The site on this bacterial ABM domain-containing protein mixes charged side chains, mostly acidic, with small nonpolar patches across helices and a strand. A binder has to cover those patches without stripping water from charges it cannot pair.

Target sequence: MNNIGLLARIEAKPEYADDIARMLTEALRLAEEEKGTVTWFAFREDATTFGVFDTFENDEDRTEHLRGRIAAALTDAADTMLASAPDIRPVDLLAVKLP

Starting minibinder, 76 residues: SNARRRSLWWRIEDIFRVVKEIGKRNPAVEEEVEEIEEKFEKAEEVFEEGGSLEEIEELYEEFDEAVDEFLEVLRQ

Predicted complex (target, then binder):
């Protein structure tokens, strides 16, 4: 049962916004390889604002995701491509509906 | 480079935030969280004082090892 998650807010520099969109799109393959990541959503809120929402069954899997390749790629890109450091916050899921 | 140095620091910050939250509700990992916090505080000090990429890489490895121990306890 997934009951915890991470919510990331990503603000791209305007000249890198499409590169960030591509990076997040391509990161899906990495998310699919992570057995402990139950759901993973990357989204674009407007031209330069993006987010990622993902869910986990336990603290171990969430912590492993944060040490994983997706988080590494995002933080590695931040200085060049983002307007600010990514804002990644743990959340407790209060309610869940899946297909 | 300065970008790499900041990237490693931001990863430490993000991971520590989650670890601290876990520690608030799981007394079984109290000692491991304290060890991770010590590594975090040292990395913070060195980062803020302008520590080199090599220094931050070494501190990241020490932090990561403490996280490994923490995860071992969680797994039990």
């Amino acid at each position: 049962m997934n009951n915890i998650g991470l919510l990331a807010r990503i603000e791209a520099k305007p000249e890198y916004a499409d590169d960030i969109a591509r990076m997040l799109t391509e990161a899906l393959r990495l998310a699919e390889e992570e057995k402990g990541t139950v759901t993973w959503f990357a989204f674009r809120e407007d031209a330069t604002t993006f987010g990622v929402f993902d869910t986990f069954e336990n603290d171990e899997d969430r912590t492993e995701h944060l040490r994983g390749r997706i988080a590494a790629a995002l933080t590695d890109a931040a200085d060049t491509m983002l307007a600010s450091a990514p804002d990644i916050r743990p959340v407790d899921l209060l309610a869940v509906k899946l297909p | 480079s300065n970008a790499r140095r900041r990237s490693l620091w931001w990863r430490i910050e993000d991971i520590f935030r989650v670890v601290k939250e876990i520690g608030k509700r799981n007394p079984a990992v109290e000692e491991e969280v304290e060890e991770i916090e010590e590594k975090f505080e040292k990395a913070e000090e060195v980062f803020e004082e302008g520590g080199s990429l090599e220094e931050i890489e070494e501190l990241y490895e020490e932090f990561d090892e403490a996280v490994d121990e923490f995860l071992e306890v969680l797994r039990q």

All structures and outcomes here were predicted, not measured, and real binding may differ.

The binder's first helix ran from target Asp79 to target Asp59 and Asp92, while its third helix lay against target residues Asp59 to Arg67. Below, replaced residues are always the binder's, and the partners they touch are the target's.

## Step 1: Positions 6 and 75

Arginine 6 to tyrosine and arginine 75 to histidine replaced the salt-bridge partners of Asp79 and Glu60. The pair was predicted to fall far short of the starting design, which remained the current lead. Tyr6 scarcely reached Asp79, and His75 hydrogen-bonded to Glu60. Losing two charge pairs together probably hurt.

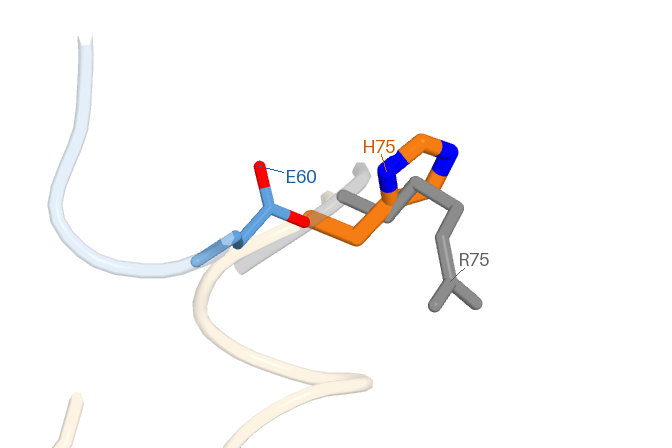
Arginine 75 to histidine beside target Glu60, with the old side chain gray, the new one orange and the target's residues blue. Only one of the repeated predictions is pictured each time, with dashes for its possible hydrogen bonds; some don't hold up in repeat predictions, and the text doesn't count them.

## Step 2: Positions 3, 25 and 71

Alanine 3 to leucine came with arginine 25 to isoleucine and leucine 71 to isoleucine. Ala3 had touched Asp79, Arg25 had paired with Asp92 near Arg62, and Leu71 had covered Glu60, Thr63 and Glu64. The mutant was expected to bind less avidly than the current lead. Leu3 still met Asp79, but Ile25 had no lasting partner and Ile71 left Glu60. Lost salt bridges, to Asp92 and from binder Arg75 to Glu60, may explain the decline.

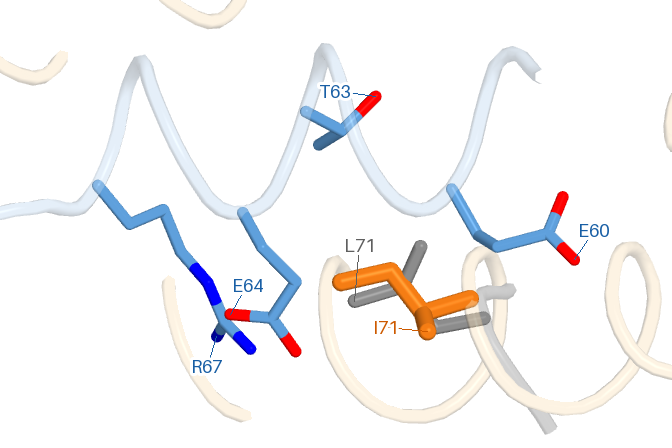
Leucine 71 to isoleucine among target Glu60, Thr63, Glu64 and Arg67.

## Step 3: Positions 18, 22 and 25

Valine 18 to alanine, isoleucine 22 to threonine and arginine 25 to lysine came next. Val18 had rested on Leu66 and Pro90, Ile22 on Asp59, and Arg25 had bridged to Asp92. The variant was the stronger predicted binder and became the current lead.

Ala18 made only glancing contacts, Thr22 hydrogen-bonded to Asp59, and Lys25 kept the bridge without crowding the positive Arg62. Binder Arg17 also gained a salt bridge to target Asp87. Better polar matching probably helped, though no single replacement can take credit.

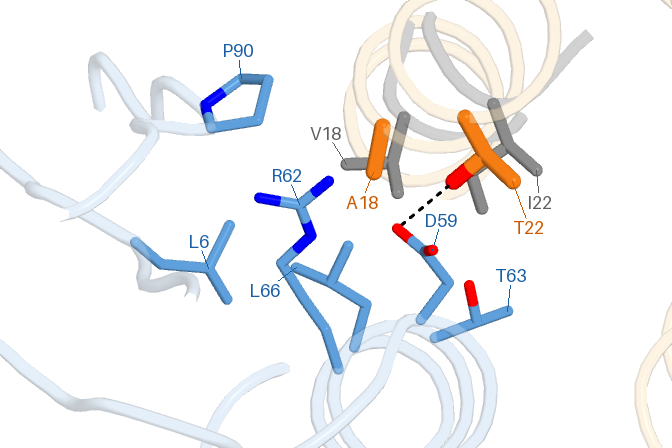
Valine 18 to alanine and isoleucine 22 to threonine near target Asp59, Arg62, Leu66 and Pro90.

## Step 4: Position 14

Aspartate 14 to asparagine altered a side chain lying against Ile88. Computed binding was stronger, and the replacement was carried forward. Asn14 kept that contact, and binder Trp10 added one with target Thr75. A neutral amide likely costs less than a carboxylate to shield from water beside a hydrocarbon.

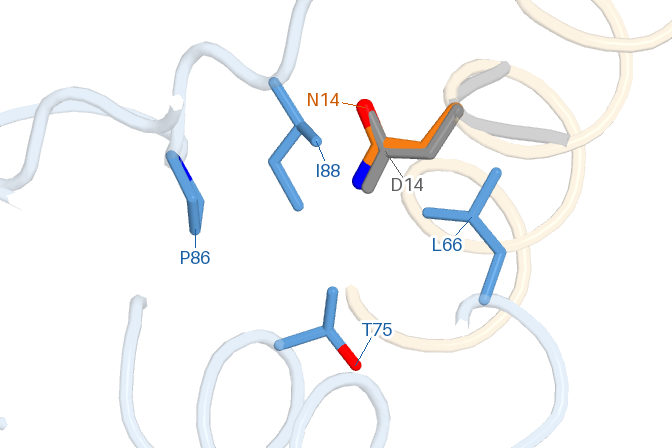
Aspartate 14 to asparagine near target Leu66 and Ile88.

## Step 5: Positions 13, 22 and 71

Glutamate 13 to glutamine accompanied threonine 22 to isoleucine and leucine 71 to lysine. Glu13 had no regular partner, Thr22 had bonded to Asp59, and Leu71 had touched Glu60, Thr63, Glu64 and Arg67. In prediction, this set badly underperformed the current lead. Gln13 stayed free, Ile22 lost the hydrogen bond, and Lys71 paired with Glu64 but left Thr63 and brought its charge near Arg67. Those costs apparently outweighed the new salt bridge.

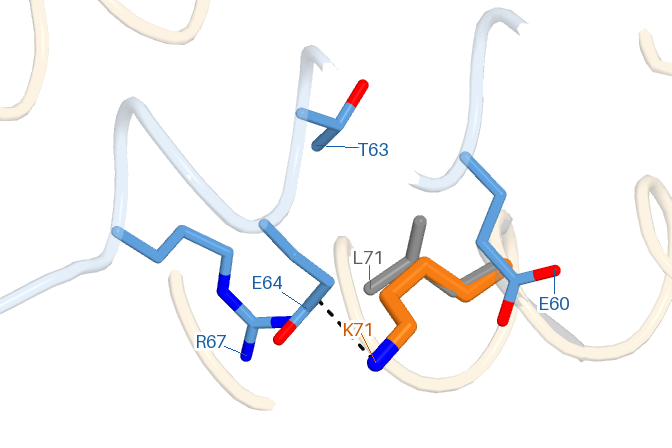
Leucine 71 to lysine among target Glu60, Thr63, Glu64 and Arg67.

## Step 6: Positions 13 and 14

Glutamate 13 to glutamine, off the interface, was now paired with asparagine 14 to alanine, against Ile88. The mutant was expected to bind much like the current lead, which was retained. Gln13 again found no partner and Ala14 still touched Ile88, suggesting that the amide itself was dispensable.

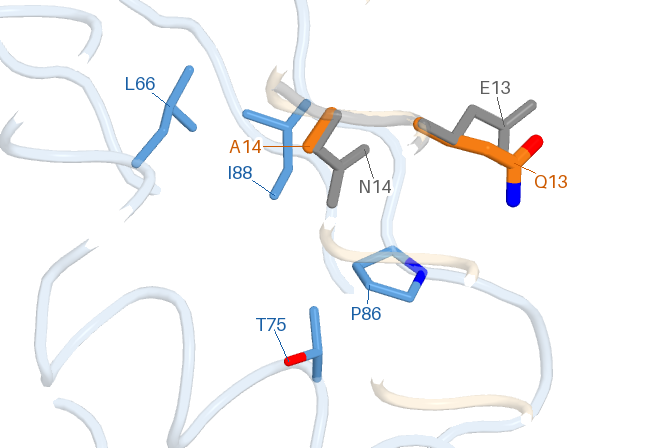
Asparagine 14 to alanine and glutamate 13 to glutamine, with target Leu66 and Ile88.

## Step 7: Positions 19, 21 and 71

Valine 19 to lysine, glutamate 21 to leucine and leucine 71 to phenylalanine came together. Val19 had grazed Thr63, Glu21 had lain on Pro90, and Leu71 had spanned the Glu60 to Arg67 surface. This variant was modelled as much the weaker binder. The binder shifted: Lys19 brushed Asp59, Leu21 lost contact, and Phe71 met Asp59, Glu60 and Thr63. Binder Lys25 also parted from target Asp92. The bulky ring may have forced the move.

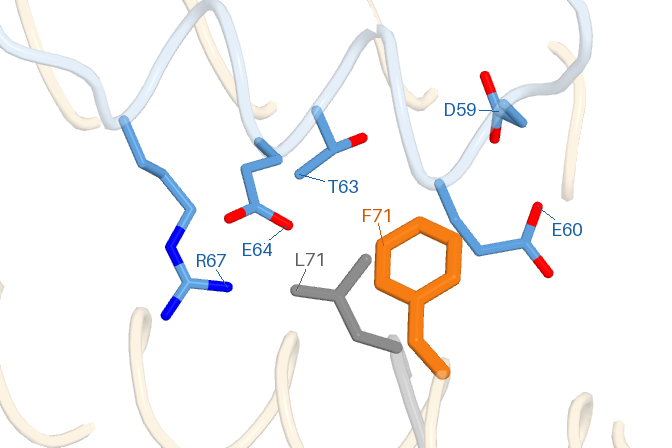
Leucine 71 to phenylalanine near target Asp59, Glu60 and Thr63.

## Step 8: Positions 6 and 10

Arginine 6 to tyrosine returned, with tryptophan 10 to leucine. Arg6 had paired with Asp79, and Trp10 had covered Thr75, Ala78 and Ala85. Predicted binding was stronger, and both replacements entered the current lead.

Tyr6 now lay on Ala78 and Asp79, while Leu10 kept only Thr75. The smaller leucine may have made room at Ala78 for the tyrosine, which had hardly engaged the target in step 1, when Trp10 was present.

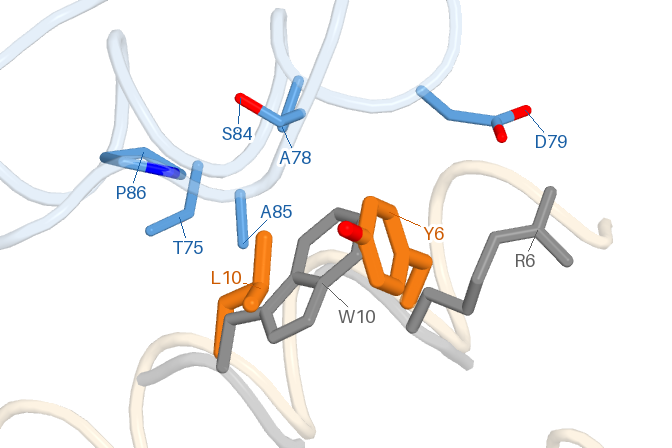
Tryptophan 10 to leucine and arginine 6 to tyrosine beside target Thr75, Ala78 and Asp79.

## Step 9: Positions 4 and 14

Arginine 4 to methionine and asparagine 14 to isoleucine affected a by now faint contact with Asp76 and the packing against Ile88. The set roughly matched the current lead in prediction and was not adopted. Met4 remained marginal, and Ile14 added Leu66 without evident benefit.

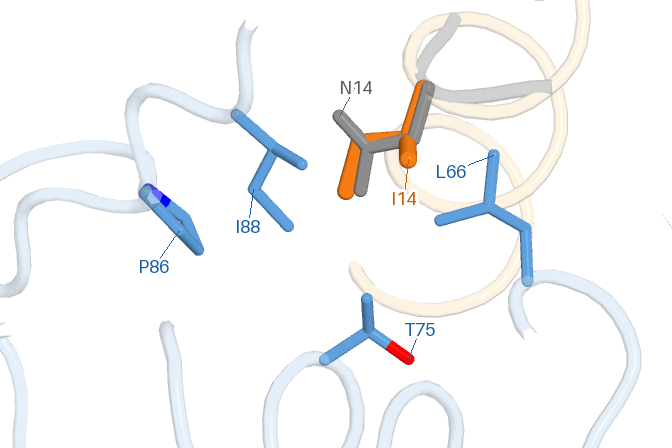
Asparagine 14 to isoleucine beside target Leu66 and Ile88.

## Step 10: Positions 21, 70 and 72

Glutamate 21 to aspartate joined phenylalanine 70 to arginine and glutamate 72 to alanine. Glu21 had touched Pro90, Phe70 had skimmed Thr63, and Glu72 had no partner. The mutant was expected to bind far less avidly. Asp21 sat near the like-charged Asp59, neither Arg70 nor Ala72 engaged, and binder Ser7 lost its hydrogen bonds to the target backbone. Repulsion or disturbed helix packing could be responsible.

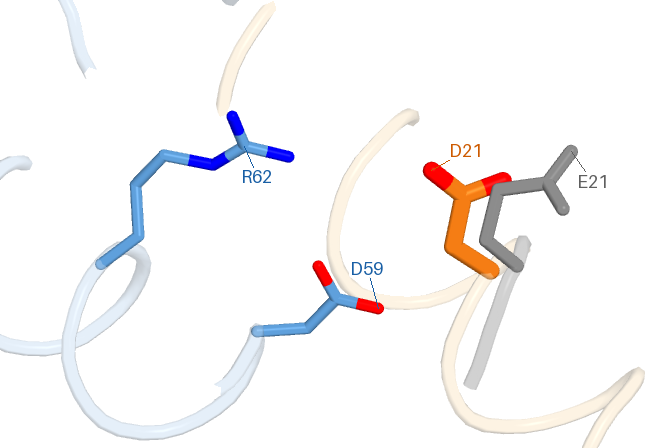
Glutamate 21 to aspartate near target Asp59 and Arg62, with the old binder laid onto the new pose.

## Step 11: Positions 10 and 15

Leucine 10 to histidine and isoleucine 15 to glutamine changed one residue against Thr75 and another against Leu66 and Arg67. The variant was the weaker predicted binder. His10 traded Thr75 for Ala85, while Gln15 kept both neighbours. Polar groups probably suited these packing positions less well.

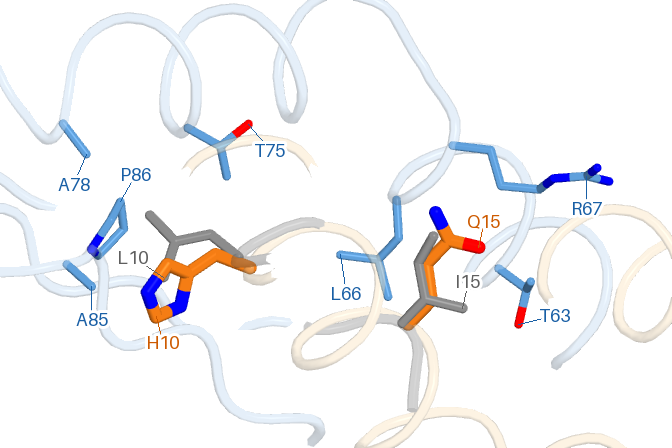
Isoleucine 15 to glutamine and leucine 10 to histidine near target Leu66, Arg67, Thr75 and Ala85.

## Step 12: Position 47

Phenylalanine 47 to tyrosine added a hydroxyl to a second-helix residue with no lasting target contact. Computed binding was far weaker. Tyr47 also stayed off the target, and binder Lys25 approached target Arg62. The contacts hardly explain so large a loss; the binder's own packing may have suffered.

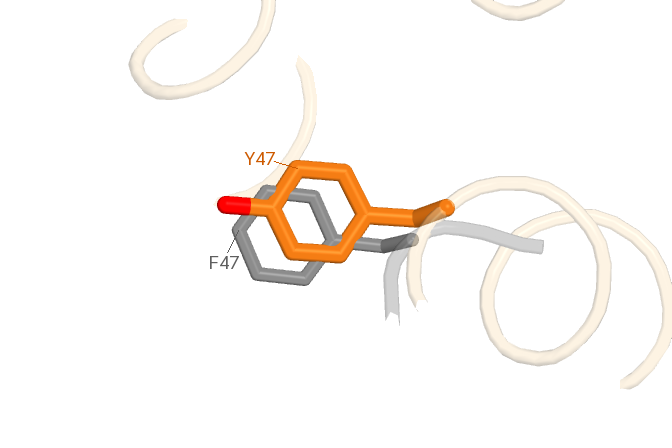
Phenylalanine 47 to tyrosine, with no target residue close enough to draw.

## Step 13: Positions 14 and 45

Asparagine 14 to isoleucine, against Ile88, recurred with glutamate 45 to lysine, off the interface. The set was predicted to be about level with the current lead, which stood. Ile14 added Leu66 and Lys45 remained unengaged. Binder Lys25 neared target Arg62 here too, so that approach alone seems unlikely to explain step 12.

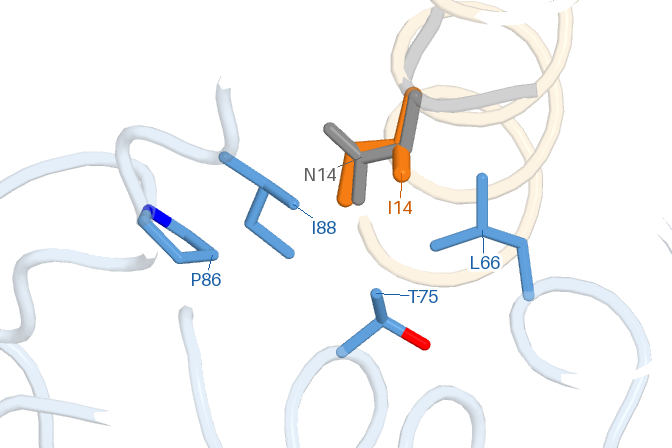
Asparagine 14 to isoleucine among target Leu66, Thr75, Pro86 and Ile88.

## Step 14: Positions 14, 17 and 75

Asparagine 14 to aspartate came with arginine 17 to tyrosine and arginine 75 to aspartate. Asn14 had touched Ile88; Arg17 had engaged Asp87, Pro90 and the Ile88 backbone; Arg75 had paired with Glu60 and Glu64. The mutant was expected to bind far less avidly. No reliable arrangement emerged, so its contacts could not be read. Removing two arginines and adding two acids plausibly repelled this acidic surface.

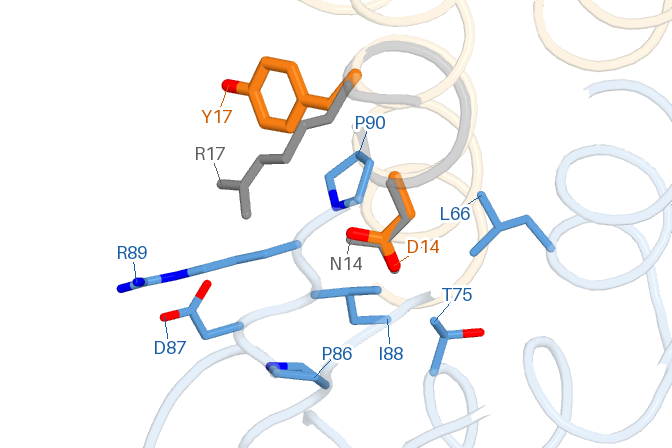
Arginine 17 to tyrosine and asparagine 14 to aspartate, with target Asp87, Ile88 and Pro90.

## Step 15: Positions 2 and 14

Asparagine 2 to glutamate, at a position without a partner, accompanied asparagine 14 to isoleucine, against Ile88. The variant was modelled as neither clearly stronger nor weaker and was left behind. Glu2 only grazed Asp79, and Ile14 again reached Leu66 for no apparent gain.

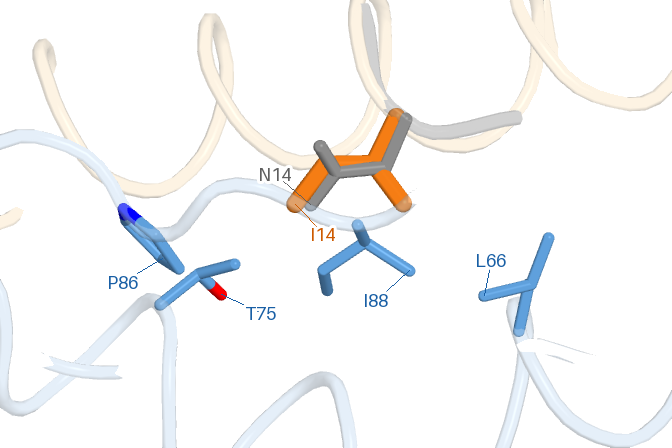
Asparagine 14 to isoleucine near target Leu66 and Ile88.

## Step 16: Positions 3, 7 and 11

Alanine 3 to arginine, serine 7 to histidine and arginine 11 to phenylalanine were combined. Ala3 had touched Asp79, Ser7 had hydrogen-bonded to Thr75 and Asp76, and Arg11 to the Arg67 backbone. Predicted binding was far weaker. Arg3 and His7 bonded to Asp79, and Phe11 lay against Leu66, Arg67, Ala71 and Ala72, but the hydrogen bonds to Thr75 and the Arg67 backbone vanished. The larger residues at 3 and 7 may also have spoiled a close fit.

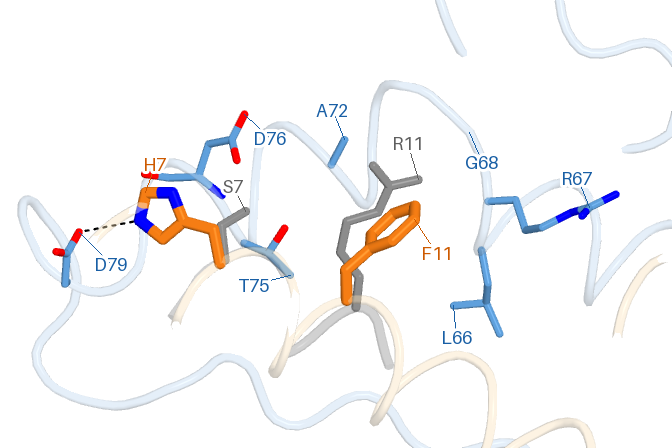
Arginine 11 to phenylalanine and serine 7 to histidine near target Arg67, Thr75, Asp76 and Asp79.

## What the target wants

The best design came from step 8 and was predicted to be far better than the start. It carried Tyr6, Leu10, Asn14, Ala18, Thr22 and Lys25.

Final sequence: SNARRYSLWLRIENIFRAVKETGKKNPAVEEEVEEIEEKFEKAEEVFEEGGSLEEIEELYEEFDEAVDEFLEVLRQ

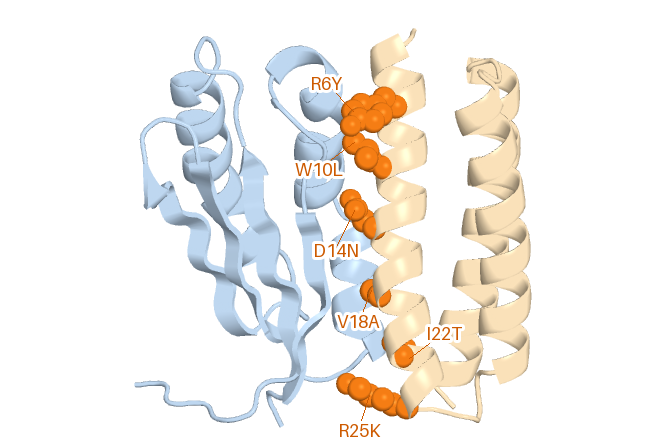
The final complex, with the target pale blue, the binder pale orange and side chains that differ from the start as orange spheres.

On the binder's first helix, the predictions favor Tyr6 with Leu10 over target Thr75, Ala78 and Asp79, a small hydrogen-bonding residue at 7, Arg11 reaching the target backbone, and an aliphatic residue at 15. Position 14 appears to need neutrality more than bulk. Further along, they favor Arg17, Thr22 and Lys25 as partners for target Asp87, Asp59 and Asp92, with Glu21 on target Pro90.

On the third helix, they favor Leu71 against target Thr63 and Arg75 beside target Glu60 and Glu64. Binder Asp64 and Asp68 paired with target Arg67 but were never varied.

Most of these preferences were inferred from grouped replacements. With that caution, the predictions argue against placing acids near the target's acids, putting a charge or ring at 71, trading backbone hydrogen bonds for bulk, and assuming that a residue off the interface, such as binder Phe47, is free to change.